The target is a protein adenylyltransferase from Methanobacterium subterraneum.

Target sequence: MKREIREQVEKFLEKQDAVVLSYLFGSVAQQRAGKLSDVDLAVYLDETLNSYEKFDLELGLLSDLGDIIGTDRVDLVVMNDAPISLNFEVINANHPLFIRDKDL

Starting nanobody, numbered sequentially along the chain: QVQLVESGGGLVQAGGSLRLSCAASGSTSGIDRMGWYRQAPGKERELVAAIYVDDDEAYYADSVKGRFTISRDNAKNTVYLQMNSLKPEDTAVYYCAAILGLGGRAYWGQGTQVTVSS

In silico complex, binder last:
């Protein structure tokens, strides 16, 4: 992912108050991506969101991130609901996009 | 791939009713949630209603509670939005959306216009 696009993604995610953590993972994070590669993103969301709010946020993120990145091949993991094995893969790849500083 | 096809939009007078349909086809077994969102010119998109495939639990925007009902036909992979007591502010393009399960992708239909005249 180009640095300019990554910076736009990071600024976009910072503006989403309910996004606590965000990561890039998969082939794009490891710089092995081709034109047909998926962009794999993960977010940890505010625990207080109900199911409607999470669905609404997830749809908005996918739509807006697709526009920013310029592809509809964007997959999003909501880490709050993900199995431990997938969350381990995300964290082990260690490509954070945005980490919100709470309690300031 | 999942394809979503909306139908049922149109012109209706205030106080009237419409029923939107969204048929899902393709690799539909992974769909976890389906819903309807709408966007009017100059406004932000709004999630109107959502339904979870496993238990048919439904959620609504406050602006449509008591007037709109989302439902699903498991056998046909089809989601419906029954819209009653329509108001001019309900005028928008209505989009069906589906989200695949964990780590999945969203799919959207092309939208269907709903116009509510006073």
């Amino acid at each position: 992912m180009k640095r300019e696009i990554r910076e736009q993604v990071e600024k976009f995610l910072e503006k989403q108050d309910a996004v606590v953590l965000s990561y890039l993972f998969g082939s794009v994070a490891q710089q092995r991506a081709g034109k047909l590669s998926d962009v794999d993103l993960a977010v940890y969301l505010d625990e207080t969101l109900n199911s409607y709010e999470k669905f609404d946020l997830e749809l908005g993120l996918l739509s807006d991130l697709g526009d920013i990145i310029g592809t509809d091949r964007v997959d999003l993991v909501v880490m709050n609901d993900a199995p431990i094995s997938l969350n381990f893969e995300v964290i082990n790849a260690n490509h954070p996009l945005f980490i919100r500083d709470k309690d300031l | 791939q999942v394809q979503l096809v909306e139908s049922g939009g149109g012109l209706v007078q205030a106080g009237g009713s419409l029923r939107l349909s969204c048929a899902a086809s393709g690799s539909t077994s992974g769909i976890d949630r389906m819903g309807w969102y709408r966007q009017a010119p100059g406004k932000e998109r709004e999630l109107v209603a959502a339904i979870y495939v496993d238990d048919d639990e439904a959620y609504y925007a406050d602006s449509v509670k008591g007037r709109f009902t989302i439902s699903r036909d498991n056998a046909k992979n089809t989601v419906y939005l029954q819209m009653n007591s329509l108001k001019p502010e309900d005028t928008a393009v209505y989009y069906c959306a589906a989200i695949l399960g964990l780590g999945g992708r969203a799919y959207w239909g092309q939208g269907t216009q709903v116009t509510v005249s006073s």

All structures and binding outcomes here are computed predictions, not measurements.

## Round 1: position 104

The change p.Gly104Leu replaces a CDR3 glycine whose backbone hydrogen-bonds to that of target Leu76. The model expects binding to fall. Leucine keeps the bond and touches target Glu58, Leu62 and Leu76, but binder Tyr52, Arg105 and Trp108 lose contacts, suggesting that its bulk shifts the binder.

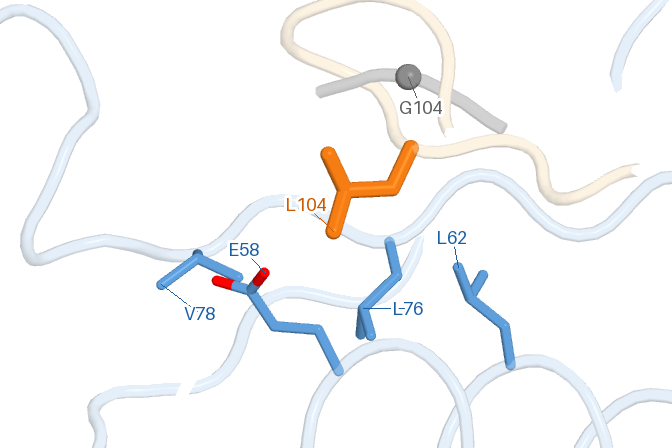
The change p.Gly104Leu, old side chain gray and new orange, with target Glu58, Leu62 and Leu76 in blue. Here and below, any dashes link polar atoms that lie close in one sampled model; the description keeps to bonds found in a majority of the models.

## Round 2: position 97

In CDR3, p.Ala97Gln replaces a methyl group resting on target Leu59. It renders the binder far less potent in the prediction. No reliable pose emerges; a longer, polar side chain probably fits poorly against this leucine.

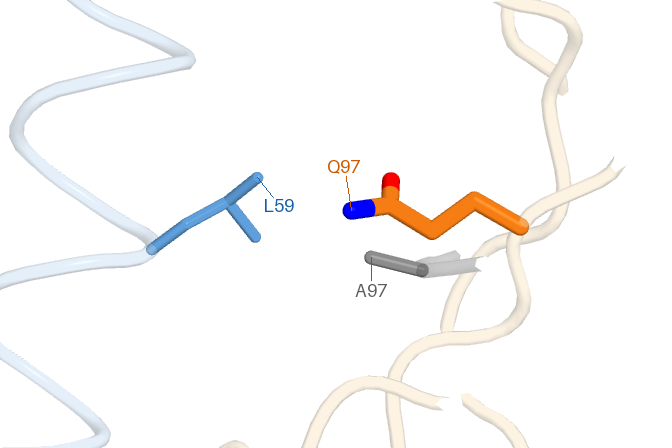
The change p.Ala97Gln with target Leu59.

## Round 3: position 106

The change p.Ala106Gly removes a CDR3 methyl that touches target Leu62. Computationally, this variant binds more favorably than the start, and it is carried forward. Glycine only grazes target Leu59 and Leu62, but framework Tyr37 now meets target Phe55 and hydrogen-bonds to target Asp56. Losing the methyl may let the framework settle closer.

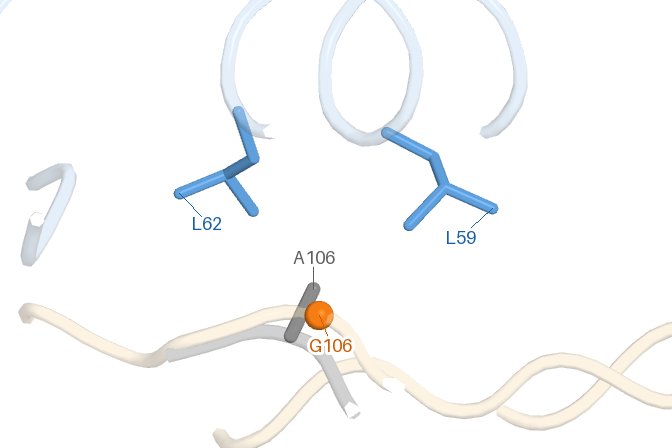
The change p.Ala106Gly with target Leu59 and Leu62.

## Round 4: position 59

In CDR2, p.Tyr59Lys replaces a ring lying against target Ser51 and Tyr52. The variant is a worse predicted binder than the best design so far. Lysine retains only target Tyr52, and binder Tyr37 leaves target Phe55. A flexible, charged chain probably covers this helix less well.

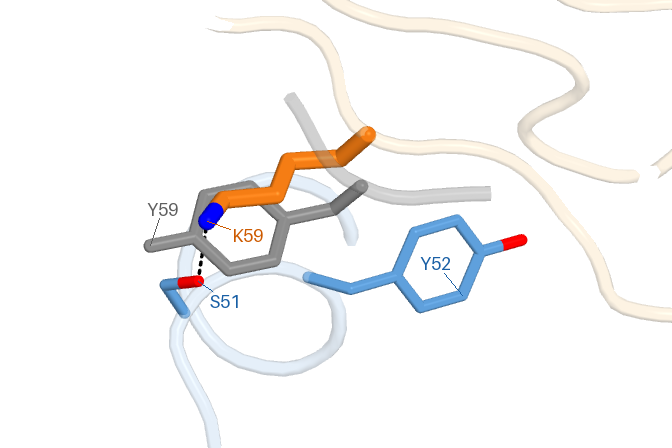
The change p.Tyr59Lys with target Ser51 and Tyr52.

## Round 5: position 98

The change p.Ala98Trp enlarges a CDR3 residue that scarcely reaches target Leu59. Per the model, it probably does not alter affinity, and it is not kept. Tryptophan finds no lasting contact, so it likely points away from the target.

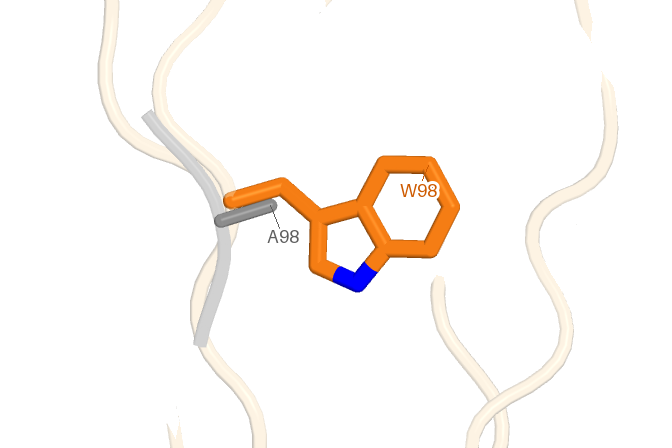
A close-up of p.Ala98Trp.

## Round 6: positions 35, 52, 59 and 99

Next comes p.Gly35Pro/p.Tyr52Gln/p.Tyr59Phe/p.Ile99Arg. CDR1 Gly35 grazes target Phe55, both CDR2 tyrosines touch target Ser51, binder Tyr59 also meets target Tyr52, and CDR3 Ile99 covers target Phe55, Glu58 and Leu59. The model expects binding to fall sharply. No dependable pose remains. Proline may distort the backbone, or arginine may bury a charge, but neither is isolated here.

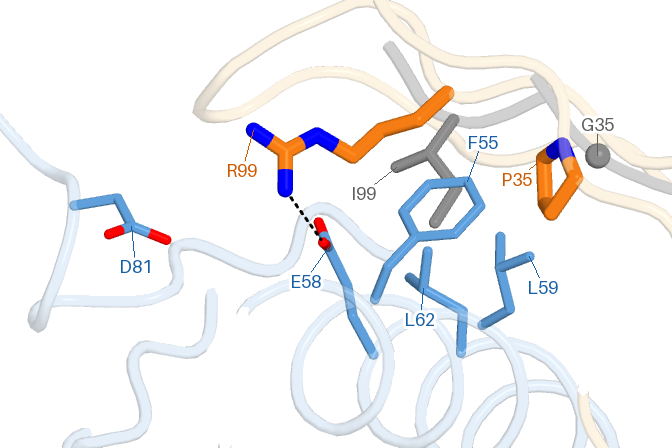
The changes p.Ile99Arg/p.Gly35Pro with target Phe55, Glu58 and Leu59.

## Round 7: positions 35, 52, 99 and 103

The set p.Gly35Val/p.Tyr52Glu/p.Ile99Trp/p.Gly103Val revisits three of those helix-facing residues and adds CDR3 Gly103, which skims target Asp75, Leu76 and Val77. It is predicted to render the binder less potent. Binder Glu52 meets target Phe55, Val103 meets target Asp75, and Trp99 trades target Phe55 for Leu62. Binder Tyr37 loses target Phe55 and Asp56, perhaps because added bulk lifts the framework away.

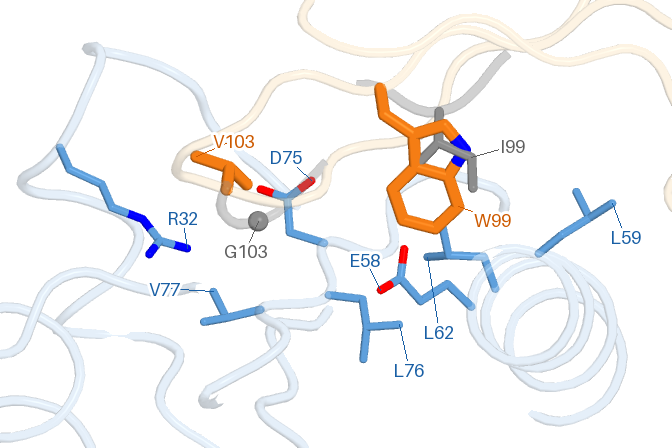
The changes p.Ile99Trp/p.Gly103Val with target Glu58, Leu59, Leu62 and Asp75.

## Round 8: position 103

The change p.Gly103Asp replaces the same glycine beside the target strand. Computationally, this variant binds comparably to the best design so far, which stays. Aspartate sits near the like charge of target Asp75, and binder Leu102 loses target Ala82 and Leu86. These contacts do not explain the tolerance.

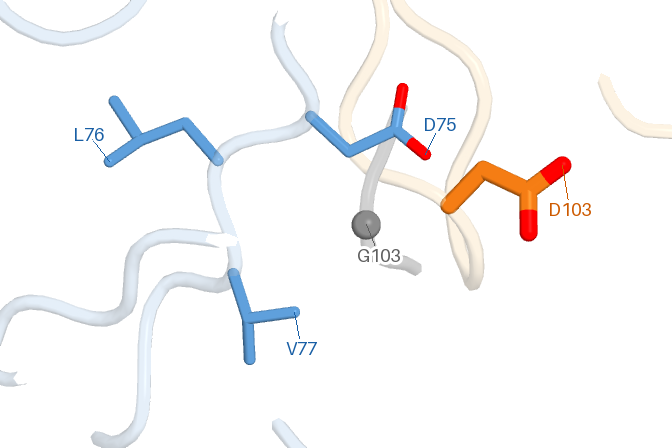
The change p.Gly103Asp with target Asp75, Leu76 and Val77.

## Round 9: position 104

With p.Gly104Tyr, the glycine bonded to target Leu76 acquires a ring. The variant is a worse modelled binder than the best design so far. Tyrosine touches target Leu76 and Val78, but the backbone bond disappears, and binder Ile99 and Leu102 shed contacts. The ring probably displaces the loop.

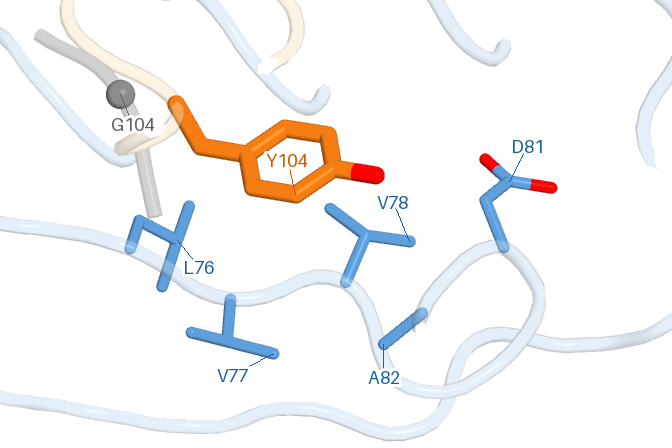
The change p.Gly104Tyr with target Leu76 and Val78.

## Round 10: position 103

The change p.Gly103Pro replaces the glycine skimming target Asp75 through Val77. Per the model, it probably boosts affinity, and it is kept. Proline rests on target Asp75, while binder Leu102 gains target Val77. Proline restricts the backbone and may hold the loop in a shape suited to this strand.

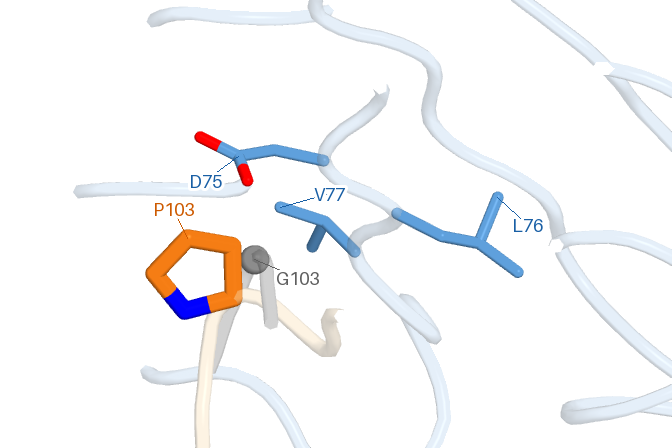
The change p.Gly103Pro with target Asp75, Leu76 and Val77.

## Round 11: position 99

The change p.Ile99Leu moves a branch in the side chain covering target Phe55, Glu58 and Leu59. The model expects binding to hold, and isoleucine stays. Leucine retains target Glu58 and Leu59; similar size and hydrophobicity apparently suffice.

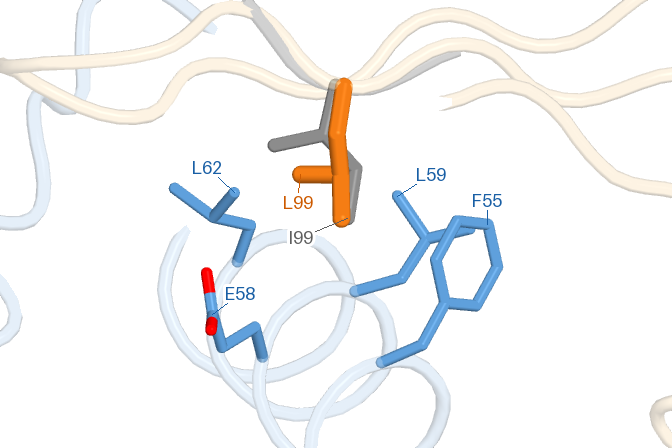
The change p.Ile99Leu with target Phe55, Glu58 and Leu59.

## Round 12: positions 99, 100, 102 and 104

The set p.Ile99Leu/p.Leu100Val/p.Leu102Pro/p.Gly104Leu reworks CDR3. Binder Ile99 covers the helix, Leu100 has no stable partner, Leu102 touches target Val77, Ala82, Pro83 and Leu86, and Gly104 bonds to target Leu76. Together the changes render the binder more potent in the model, and all are carried forward.

Binder Leu99 covers target Phe55 and Leu59, Leu104 touches target Glu58 while keeping the backbone bond, and Arg105 gains packing against target Asp75. Neither Val100 nor Pro102 holds a contact. Leucine at 104 was unfavorable in round 1, so its effect probably depends on the surrounding loop, though no single change can be credited.

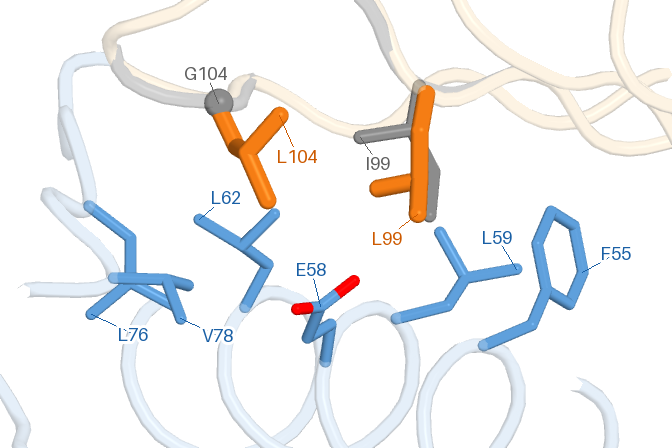
The changes p.Gly104Leu/p.Ile99Leu with target Phe55, Glu58, Leu59 and Leu76.

## Round 13: positions 34, 99, 105 and 106

Consider p.Met34Val/p.Leu99Val/p.Arg105Phe/p.Gly106Gln. Binder Met34 and Gly106 brush the helix, Leu99 covers target Phe55 and Leu59, and Arg105 forms salt bridges with target Asp38 and Asp75. Computationally, this variant binds far less favorably than the best design so far. Binder Phe105 meets target Asp72 and Arg73, and Gln106 lies along the helix, but Val99 loses target Phe55 and Trp108 loses target Leu59. The missing salt bridges plausibly contribute.

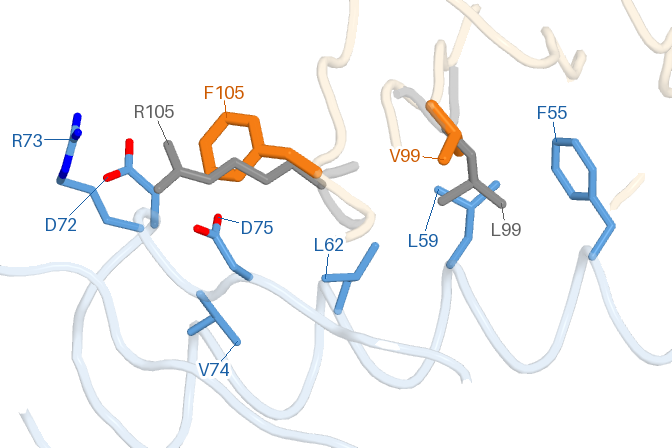
The changes p.Arg105Phe/p.Leu99Val with target Phe55, Leu59, Asp72, Arg73 and Asp75.

## Round 14: position 59

The change p.Tyr59Phe removes a hydroxyl that now hydrogen-bonds to target Ser51. The variant is predicted to be about as good a binder as the best design so far, and is not kept. The ring touches target Ser51, Tyr52 and Phe55, while binder Tyr52 bonds to target Ser51. Together with round 4, this suggests that the ring matters more than its hydroxyl.

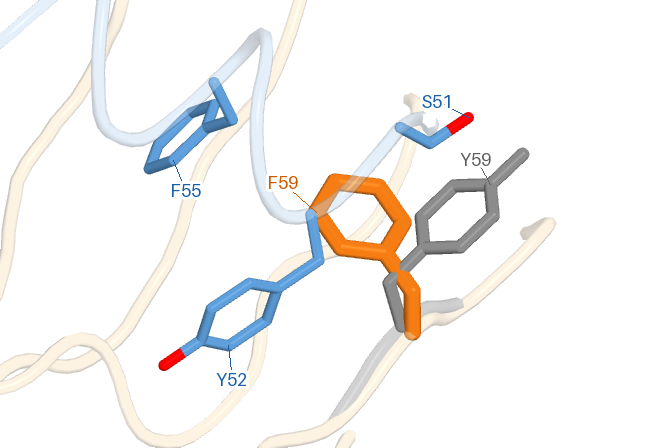
The change p.Tyr59Phe with target Ser51, Tyr52 and Phe55.

## Round 15: position 33

In CDR1, p.Arg33Ile replaces an arginine that leans on target Phe55 and pairs with target Glu58, near the like charge of target Lys54. Per the model, it probably lowers affinity. Isoleucine still touches target Phe55, so the lost salt bridge seems to outweigh new contacts by binder Tyr52 and Leu99.

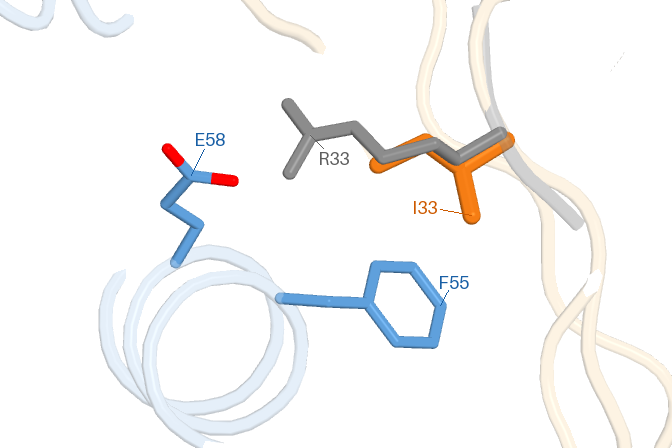
The change p.Arg33Ile with target Phe55 and Glu58.

## Round 16: position 99

The change p.Leu99Arg puts a charge on the residue covering target Phe55 and Leu59. The model expects binding to fall steeply. Arginine keeps both contacts and forms a salt bridge with target Glu58, but binder Tyr37, Tyr59 and Ala61 lose interactions along the helix. Accommodating charge on this hydrophobic patch probably costs more than the bridge returns.

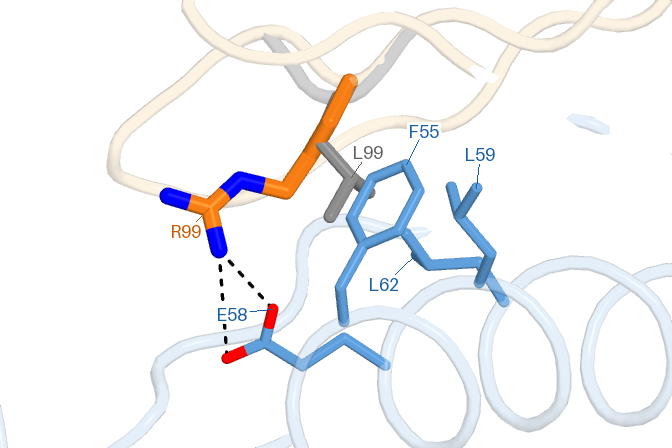
The change p.Leu99Arg with target Phe55, Glu58 and Leu59.

## What this target wants

The best design overall comes from round 12 and is predicted to bind far better than the start, with a confidently modelled interface. It carries p.Ile99Leu/p.Leu100Val/p.Leu102Pro/p.Gly103Pro/p.Gly104Leu/p.Ala106Gly.

Final sequence: QVQLVESGGGLVQAGGSLRLSCAASGSTSGIDRMGWYRQAPGKERELVAAIYVDDDEAYYADSVKGRFTISRDNAKNTVYLQMNSLKPEDTAVYYCAALVGPPLRGYWGQGTQVTVSS

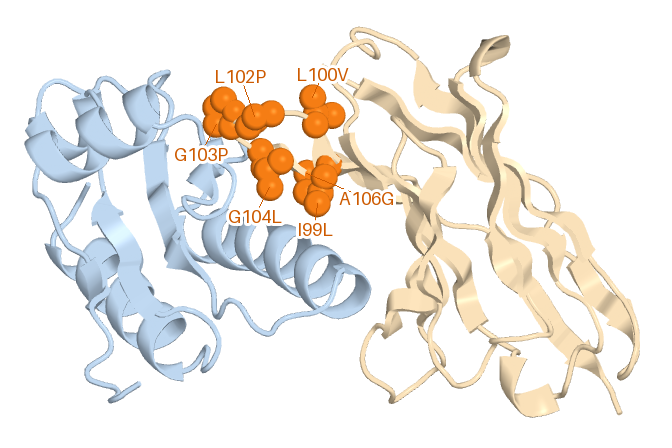
The final complex, target pale blue and binder pale orange, with side chains that differ from the start as orange spheres.

The predictions favor hydrophobic cover for the target helix around Tyr52, Phe55 and Leu59. On the binder, that means leucine or isoleucine at 99, an aromatic ring at 59, alanine at 97 and glycine at 106, supported by Tyr37, Leu47, Ala50, Ala61 and Trp108. Along the target strand, they favor proline at binder position 103 and a backbone hydrogen bond from 104 to target Leu76, with leucine at 104 favored only in the reworked loop.

They also favor keeping binder Arg33 opposite target Glu58 and, less certainly, binder Arg105 opposite target Asp38 and Asp75. They disfavor arginine at binder position 99, lysine at 59, glutamine at 97 and tyrosine at 104, and they caution against gaining a local contact at the expense of those already covering the helix.